The site on this target, a DUF3168 domain-containing protein from Anaerovibrio, posed a problem of mixed chemistry. Its strands displayed aliphatic and aromatic side chains among polar ones, and the adjoining loops offered hydrogen-bonding groups and charge. A binder had to cover the greasy surface while giving partners to any polar groups it drew away from water.

The target sequence was: MEILKNVISELKQQLKISVYHHYSPNNRDFPNIVYSVISDTPGLHGDDKELNSNITIRLYVITKDGVYYELQKAINNIMVNLGFSRGQSAELTQDSYKVKTLDFKISI

The starting design, a 69-residue minibinder, was: SEEERRRARYREILARLIELFRNMDDGTTVVVLFDGRVVIFRKSEADAAVRLVRSLQERDEPFVIEPLQ

Modelled complex:
């Protein structure tokens, strides 16, 4: 999936942080991002094949200190510049670790 | 005893996790958070999620399970 490769490349390059697919391989590099494609649904013309798909990517921004406001702003800018729109977000906590989830949607 | 209560809680968590996967739609994911790490499971990956949670319980490692739509 070409757009996903572009997303990963831009996030790594502009933010200078680790970006992982599907799971965290370690607990040493904070902040970092884990991502997953959480939906890939046909658009309004789904039965008209190859017109578009609605893709939602969820980014899990993982921090040790809960300081992610500036990082979130940078992520939003990068993703909007790539053609995504914002979806829902959530905050998760485990012990002292804070995780901000950010959904981004695109029709392709 | 305290050990019996702990094991009952562990069994309850696993049962609720299995029920969660059974009842969730395909668009929902289950996230397990532990030790600053995130692991993401789709509905089709229920067995892997149960294995991970069981292993965390066996080690008495704290974790959080979050379904996210």
């Amino acid at each position: 999936m070409e757009i996903l490769k572009n997303v990963i490349s831009e996030l790594k390059q502009q933010l200078k942080i680790s970006v992982y697919h599907h799971y965290s391989p370690n607990n040493r590099d904070f902040p970092n991002i884990v991502y997953s494609v959480i939906s890939d649904t046909p658009g309004l013309h789904g039965d008209d094949k190859e017109l578009n798909s609605n893709i939602t990517i969820r980014l899990y921004v993982i921090t040790k200190d809960g300081v992610y406001y500036e990082l979130q702003k940078a992520i939003n800018n990068i993703m909007v510049n790539l053609g995504f729109s914002r979806g829902q977000s959530a905050e998760l906590t485990q012990d002292s670790y804070k995780v901000k989830t950010l959904d981004f949607k695109i029709s392709i | 005893s305290e050990e019996e209560r702990r094991r009952a809680r562990y069994r309850e968590i696993l049962a609720r996790l299995i029920e969660l996967f059974r009842n969730m739609d395909d668009g929902t994911t289950v996230v397990v958070l532990f030790d600053g790490r995130v692991v993401i499971f789709r509905k089709s990956e229920a067995d892997a999620a149960v294995r991970l949670v069981r292993s965390l319980q066996e080690r008495d490692e704290p974790f959080v399970i979050e379904p996210l739509q």

All structures here were modeled, and each effect on binding should be read as a prediction drawn from them, with nothing measured.

In the starting model, the binder's second strand paired with the target's backbone, Val38 with Ser24 and Ile40 with His22. The binder's first and third strands lay against a surface that included the target's Tyr60 and Leu92. Each trial made replacements in the incumbent, the best design so far, and was compared with it.

The first trial put tyrosine in place of the binder's Asp35 and glutamate in place of Leu68. With both, predicted affinity fell steeply. Asp35, in a loop, had hydrogen-bonded to the target's Asn27, while Leu68, on the third strand, had rested against the target's Arg58, Tyr60 and Leu92. The variant could not be placed with confidence. A bulky ring in the loop or a charge beside nonpolar surface could have been responsible.

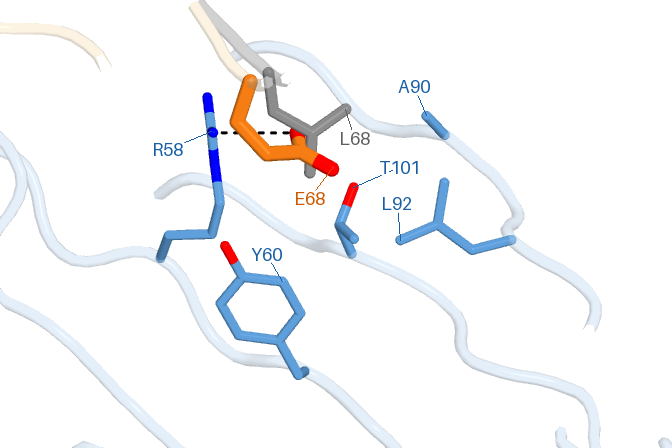
Glutamate in place of Leu68 near the target's Arg58, Tyr60 and Leu92, with the old side chain gray, the new one orange and target residues blue. Only one of the repeated predictions is pictured each time, with dashes for its possible hydrogen bonds; the text follows the consensus of the predictions, so the two can differ.

The second trial put glutamate in place of the binder's Asp26 and arginine in place of Pro62. Judged against the incumbent, the modeled hold on the target was firmer. Both were loop positions, and neither acid at 26 made lasting contact. Proline had only grazed the target's Gln94 and Asp95, whereas the long, positive arginine formed a salt bridge with Asp95. That bridge was the likelier cause, although the replacements were not tested apart. Both passed into the new incumbent.

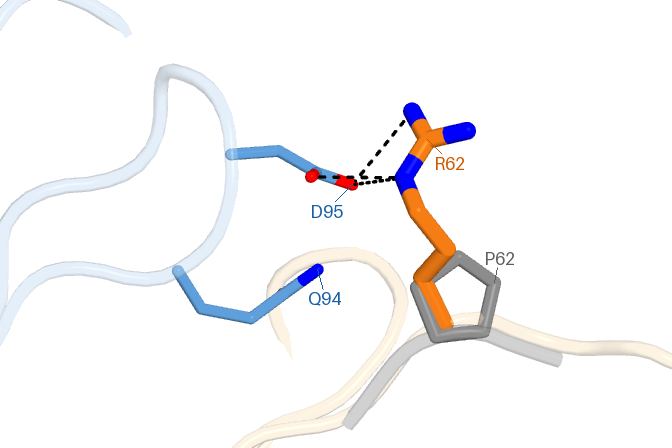
Arginine in place of Pro62, with the target's Gln94 and Asp95.

For the third trial, with glutamate in place of the binder's Asp35, computed affinity declined sharply. Aspartate had bonded to the target's Asn27 through both side chain and backbone. Glutamate kept a backbone bond to the target's Gln94 and made another to Arg28, but lost Asn27. Since the charge was unchanged, the extra methylene probably spoiled a close geometric fit.

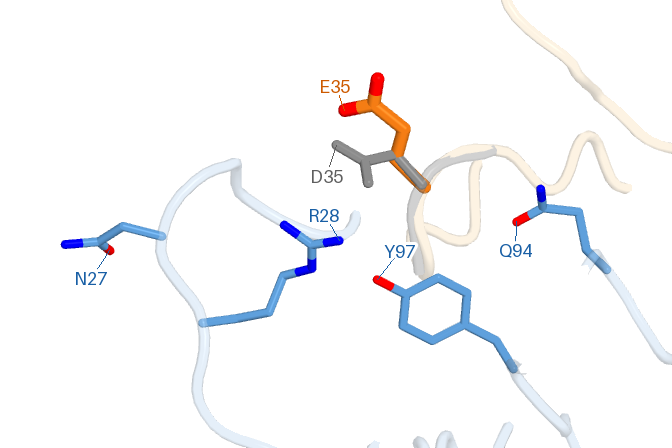
Glutamate in place of Asp35, with the target's Asn27, Arg28 and Gln94.

In the fourth trial, methionine in place of both Leu33 and Arg37 of the binder was expected to weaken the complex. On the first strand, Met33 covered the target's Leu92, Gln94 and Val99 as leucine had. On the second, Met37 lay along the target's Ser24, Asn26 and Asn27 but could not supply arginine's hydrogen bond to the Ser24 backbone. The binder's Val38 also parted from the target's Val99. Either loss may have mattered, and the incumbent stayed.

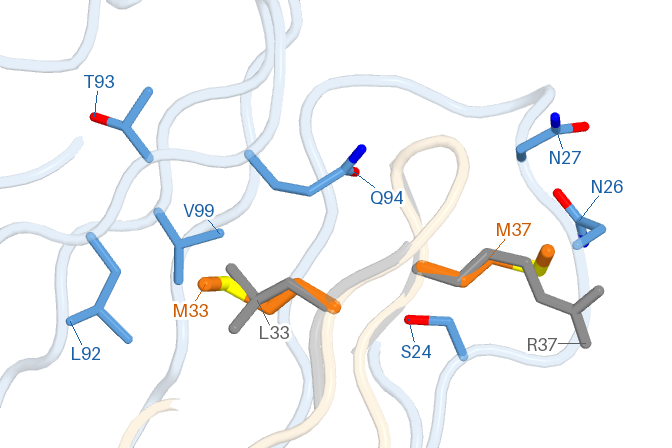
Methionine in place of Leu33 and Arg37, with the target's Ser24, Asn26, Leu92, Gln94 and Val99.

The fifth trial introduced glutamate in place of the binder's Thr28, and the design was predicted to bind far less readily. Neither side chain at this loop position held a steady contact, and the only change was that the binder's Leu68 gained contact with the target's Tyr60. The interface did not account for the result.

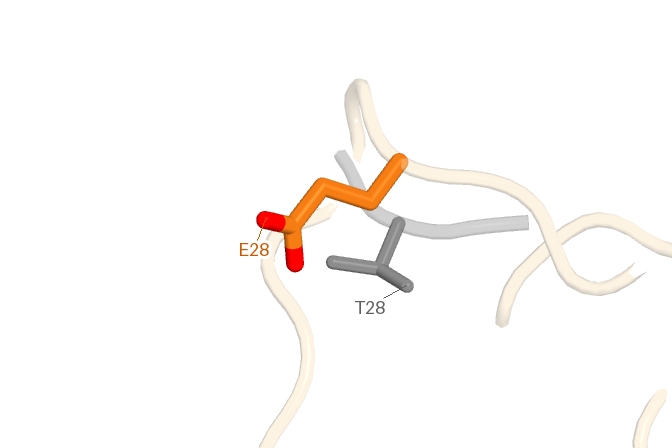
Glutamate in place of Thr28, with no target residue near enough to be drawn.

After the sixth trial put serine in place of the binder's Phe34 and valine in place of Leu68, modeled binding was much weaker. Position 34, on the first strand, only skimmed the target with either side chain. Position 68 exchanged the target's Leu92 for Arg58 and Thr101. The binder's Thr28 gained hydrogen bonds to the target's Arg58 and Tyr60, but its Val31 left Tyr60 and its Leu33 left Leu92 and Gln94. The binder appeared to have shifted, acquiring polar contacts at the cost of nonpolar packing.

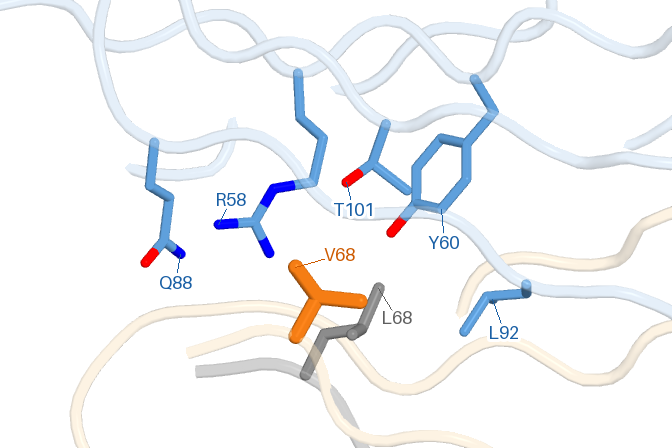
Valine in place of Leu68, with the target's Arg58, Tyr60, Leu92 and Thr101.

The seventh trial took valine in place of Leu68 alone, and predicted affinity dropped a long way. The binder's leucine had reached the target's Leu92, while valine met only Arg58. This replacement therefore needed no help from Ser34 to do harm. Valine is shorter and branches closer to the backbone, so it presumably lacked the reach.

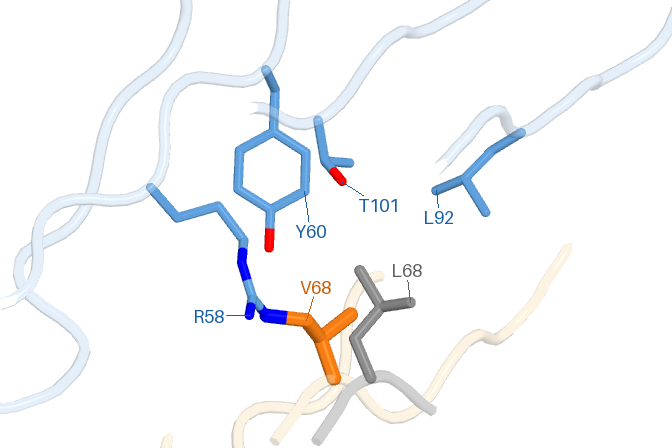
Valine in place of Leu68 as a single replacement, with the target's Arg58, Tyr60 and Leu92.

With methionine in place of the binder's Val32 in the eighth trial, the computed hold was far looser than the incumbent's. This first-strand position had no steady target contact before or after. Yet the binder's Gly36 lost its backbone bond to the target's Gln94, and its Leu68 lost the target's Leu92. The longer side chain may have disturbed the binder's own packing and so displaced its binding face.

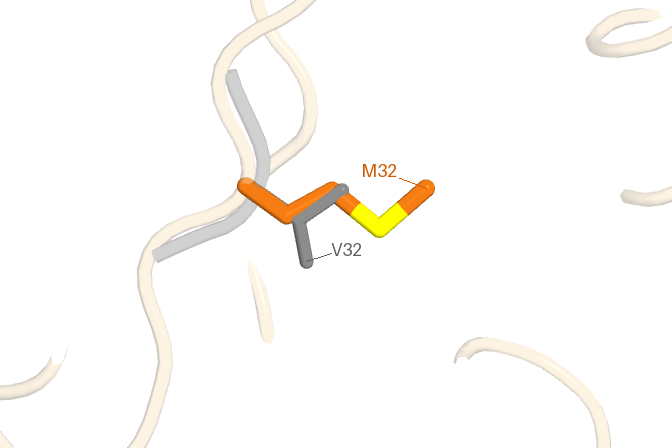
Methionine in place of Val32, with no target residue close enough to appear.

For the ninth trial's variant, with aspartate in place of the binder's Glu66, predicted affinity declined greatly. The shorter acid still met the target's Leu92 from the third strand, and the binder's Arg62 added packing against the target's Asp95. However, the binder's Leu68, Val38 and Arg42 lost their contacts with the target's Leu92, Val99 and Val37 backbone, respectively. Aspartate suits strands less well than glutamate, which might explain such scattered effects.

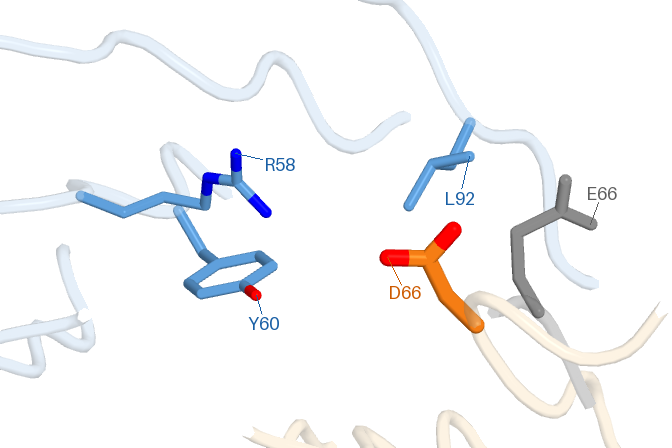
Aspartate in place of Glu66, with the target's Arg58, Tyr60 and Leu92.

In the tenth trial, arginine in place of the binder's Val38, together with leucine in place of Arg42, was expected to weaken the complex severely. Val38 had sat against the target's Tyr60, Ile62 and Val99, and Arg42, in a loop, had bonded to the backbone of the target's Val37. No reliable arrangement emerged for the variant. Burying a charge among nonpolar groups was a plausible cause, though leucine also removed a hydrogen-bond donor.

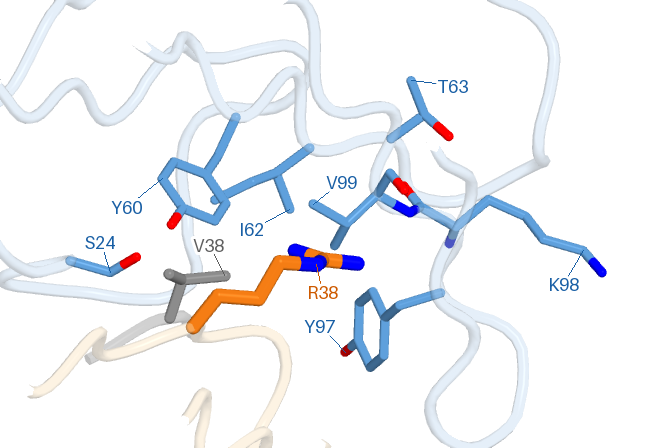
Arginine in place of Val38, laid onto the earlier design's pose, with the target's Ser24, Tyr60, Ile62 and Val99.

Given tryptophan in place of Val38 in the eleventh trial, the binder was predicted to engage the target much less readily. Again the modeling settled on no trustworthy complex. Tryptophan is largely nonpolar, so size was the likelier difficulty: its rigid rings may not have fitted against the target's Tyr60, Ile62 and Val99 while the backbone stayed paired with Ser24.

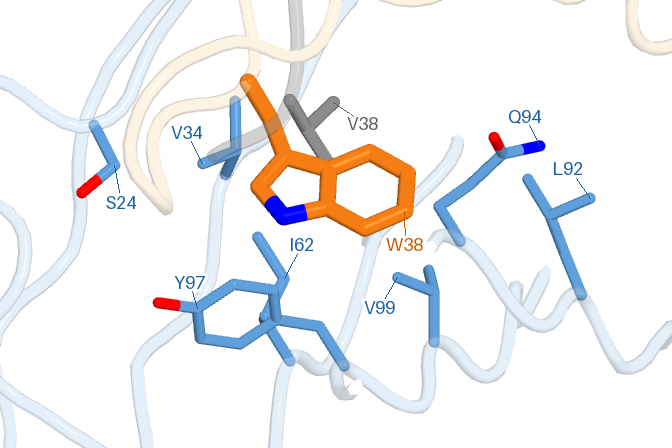
Tryptophan in place of Val38, with the target's Ser24, Val34, Ile62 and Val99.

The twelfth trial put proline in place of the binder's Val31 and asparagine in place of Phe34, after which computed binding was far weaker. Pro31 still met the target's Tyr60, and Asn34 brushed Gln94 as before. The binder's Leu68 gained the target's Thr101, while its Val38 lost Val99. These modest changes explained little. Proline, lacking an amide hydrogen, may have disrupted the first strand, or the fold may have needed the phenyl ring.

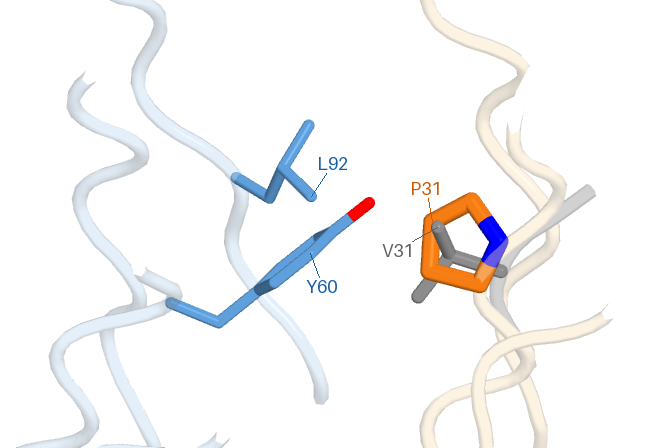
Proline in place of Val31, with the target's Tyr60 and Leu92.

When the binder carried valine in place of Asp35 in the thirteenth trial, its predicted affinity fell heavily. The backbone bond to the target's Gln94 survived, but the bonds to Asn27 vanished. Valine's side chain cannot hydrogen-bond, and the result with glutamate suggested that the loop needed aspartate's short reach as well as its polarity.

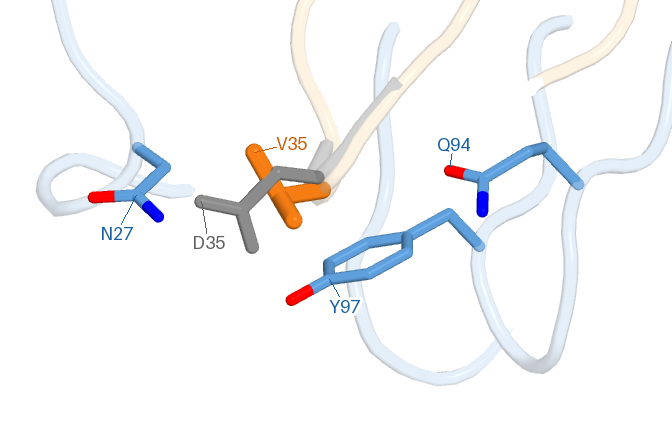
Valine in place of Asp35, with the target's Asn27, Gln94 and Tyr97.

The fourteenth trial put leucine in place of the binder's Arg37 and serine in place of Val39. Beside the incumbent's, the modeled grip was much looser. Like methionine earlier, Leu37 lay along the target's loop without bonding to the Ser24 backbone. Ser39 made only glancing contact with the target's Tyr23, against which valine had packed, and the binder's Gly36 lost its bond to the target's Gln94. Both second-strand replacements could have contributed.

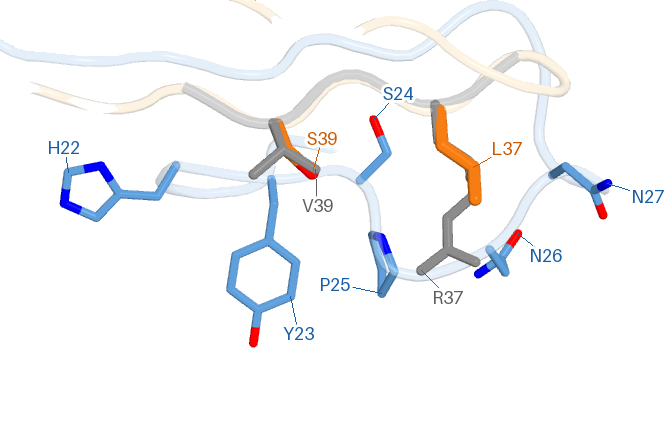
Leucine in place of Arg37 and serine in place of Val39, with the target's Tyr23, Ser24 and Asn26.

For the fifteenth trial, with glycine in place of the binder's Arg37 and lysine in place of Arg62, expected affinity declined drastically. The variant's position on the target remained uncertain. Glycine removed the side chain that had met the target's Ser24 and Asn26 and probably loosened the strand. Lysine kept the charge that had paired with the target's Asp95, making it the less likely cause, but it was never tried alone.

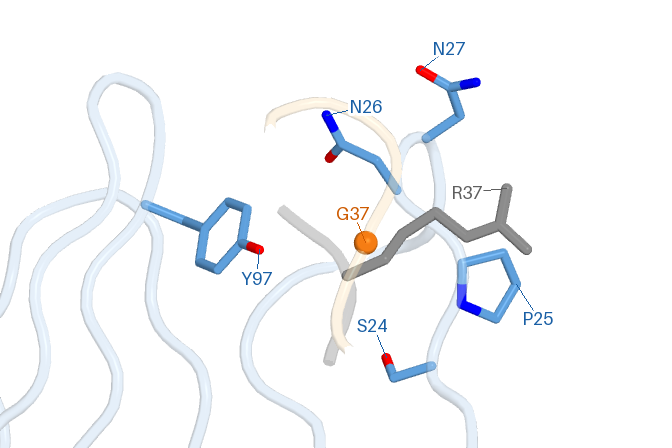
Glycine in place of Arg37, with the target's Ser24, Asn26 and Asn27.

In the sixteenth trial, leucine in place of the binder's Val38 was expected to strengthen the complex. Leucine preserved the backbone pairing with the target's Ser24 and the packing against Tyr60, Ile62 and Val99, and it also reached the target's Val34. Elsewhere, the binder's Leu68 gained the target's Tyr60, while its Gln69 lost a backbone bond to the target's Gln88. The added carbon apparently filled spare room without arginine's charge or tryptophan's bulk. This variant became the incumbent.

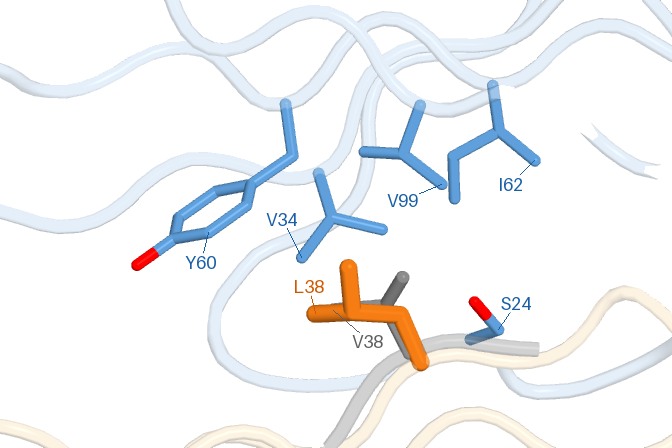
Leucine in place of Val38, with the target's Ser24, Val34, Tyr60, Ile62 and Val99.

The seventeenth trial tested valine in place of Leu68 on this new background, and the binder was predicted to associate far less readily. It gave up the target's Tyr60 and Leu92 and met only Arg58. Better filling at position 38 evidently did not compensate for the shorter side chain.

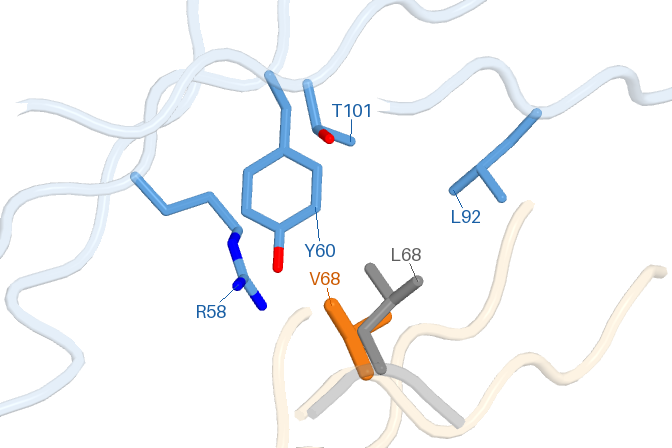
Valine in place of Leu68 in the design carrying Leu38, with the target's Arg58, Tyr60 and Leu92.

Following the eighteenth trial's phenylalanine in place of the binder's Val39 and valine in place of Ile40, modeled binding was weaker. Phe39 still packed against the target's Tyr23, and Val40 kept the pairing with His22 and the contact with Tyr60. The binder's Asp35 gained a hydrogen bond to the target's Tyr97, but its Leu33, Gly36 and Leu68 lost the target's Leu92, Gln94 and Tyr60, respectively. Resizing these second-strand side chains may have tilted the binder, though their separate effects were unknown.

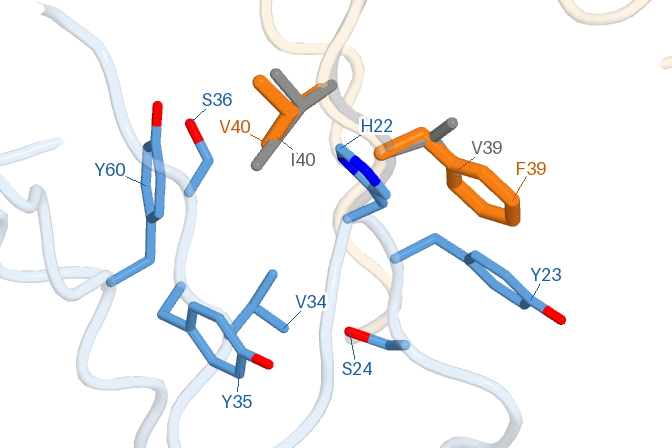
Phenylalanine in place of Val39 and valine in place of Ile40, with the target's His22, Tyr23 and Tyr60.

The best design overall was thus that of the sixteenth trial, carrying Glu26, Leu38 and Arg62. Its interface was modeled with confidence, and its predicted binding far exceeded that of the starting design.

Its sequence was: SEEERRRARYREILARLIELFRNMDEGTTVVVLFDGRLVIFRKSEADAAVRLVRSLQERDERFVIEPLQ

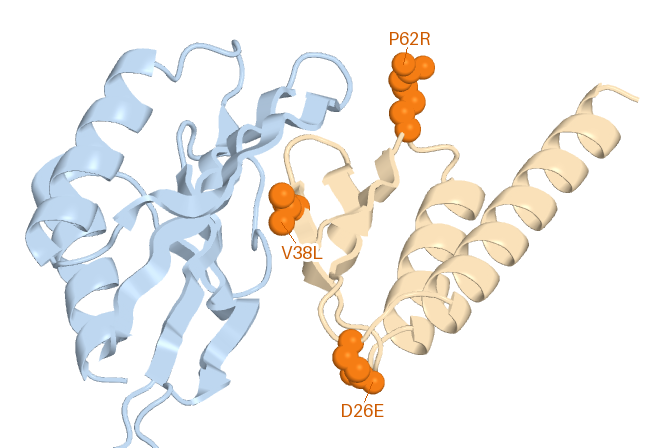
The whole final complex, with the target pale blue, the binder pale orange and the side chains that differ from the start as orange spheres.

The predictions favored a binder whose strand paired with the target's His22 and Ser24 through positions 40 and 38, with a medium-sized aliphatic side chain, leucine, at 38. Around this, the binder's Val31, Leu33, Ile40 and Leu68 covered the target's Tyr60, Leu92 and Val99, and its Val39 met the target's Tyr23. Position 68 needed leucine's reach. Among the binder's polar residues, the models preferred aspartate at 35 for the target's Asn27 and glutamate at 66 beside Leu92. They also favored arginine at 37 for the Ser24 backbone and at 62 for Asp95, although that evidence came only from paired replacements.

The changes to avoid were great bulk, and probably charge, at 38, shortening at 66 or 68, and a longer or nonpolar side chain at 35. Even Thr28 and Val32, which made no steady contact with the target, were best left alone, perhaps because they helped the binder hold its shape.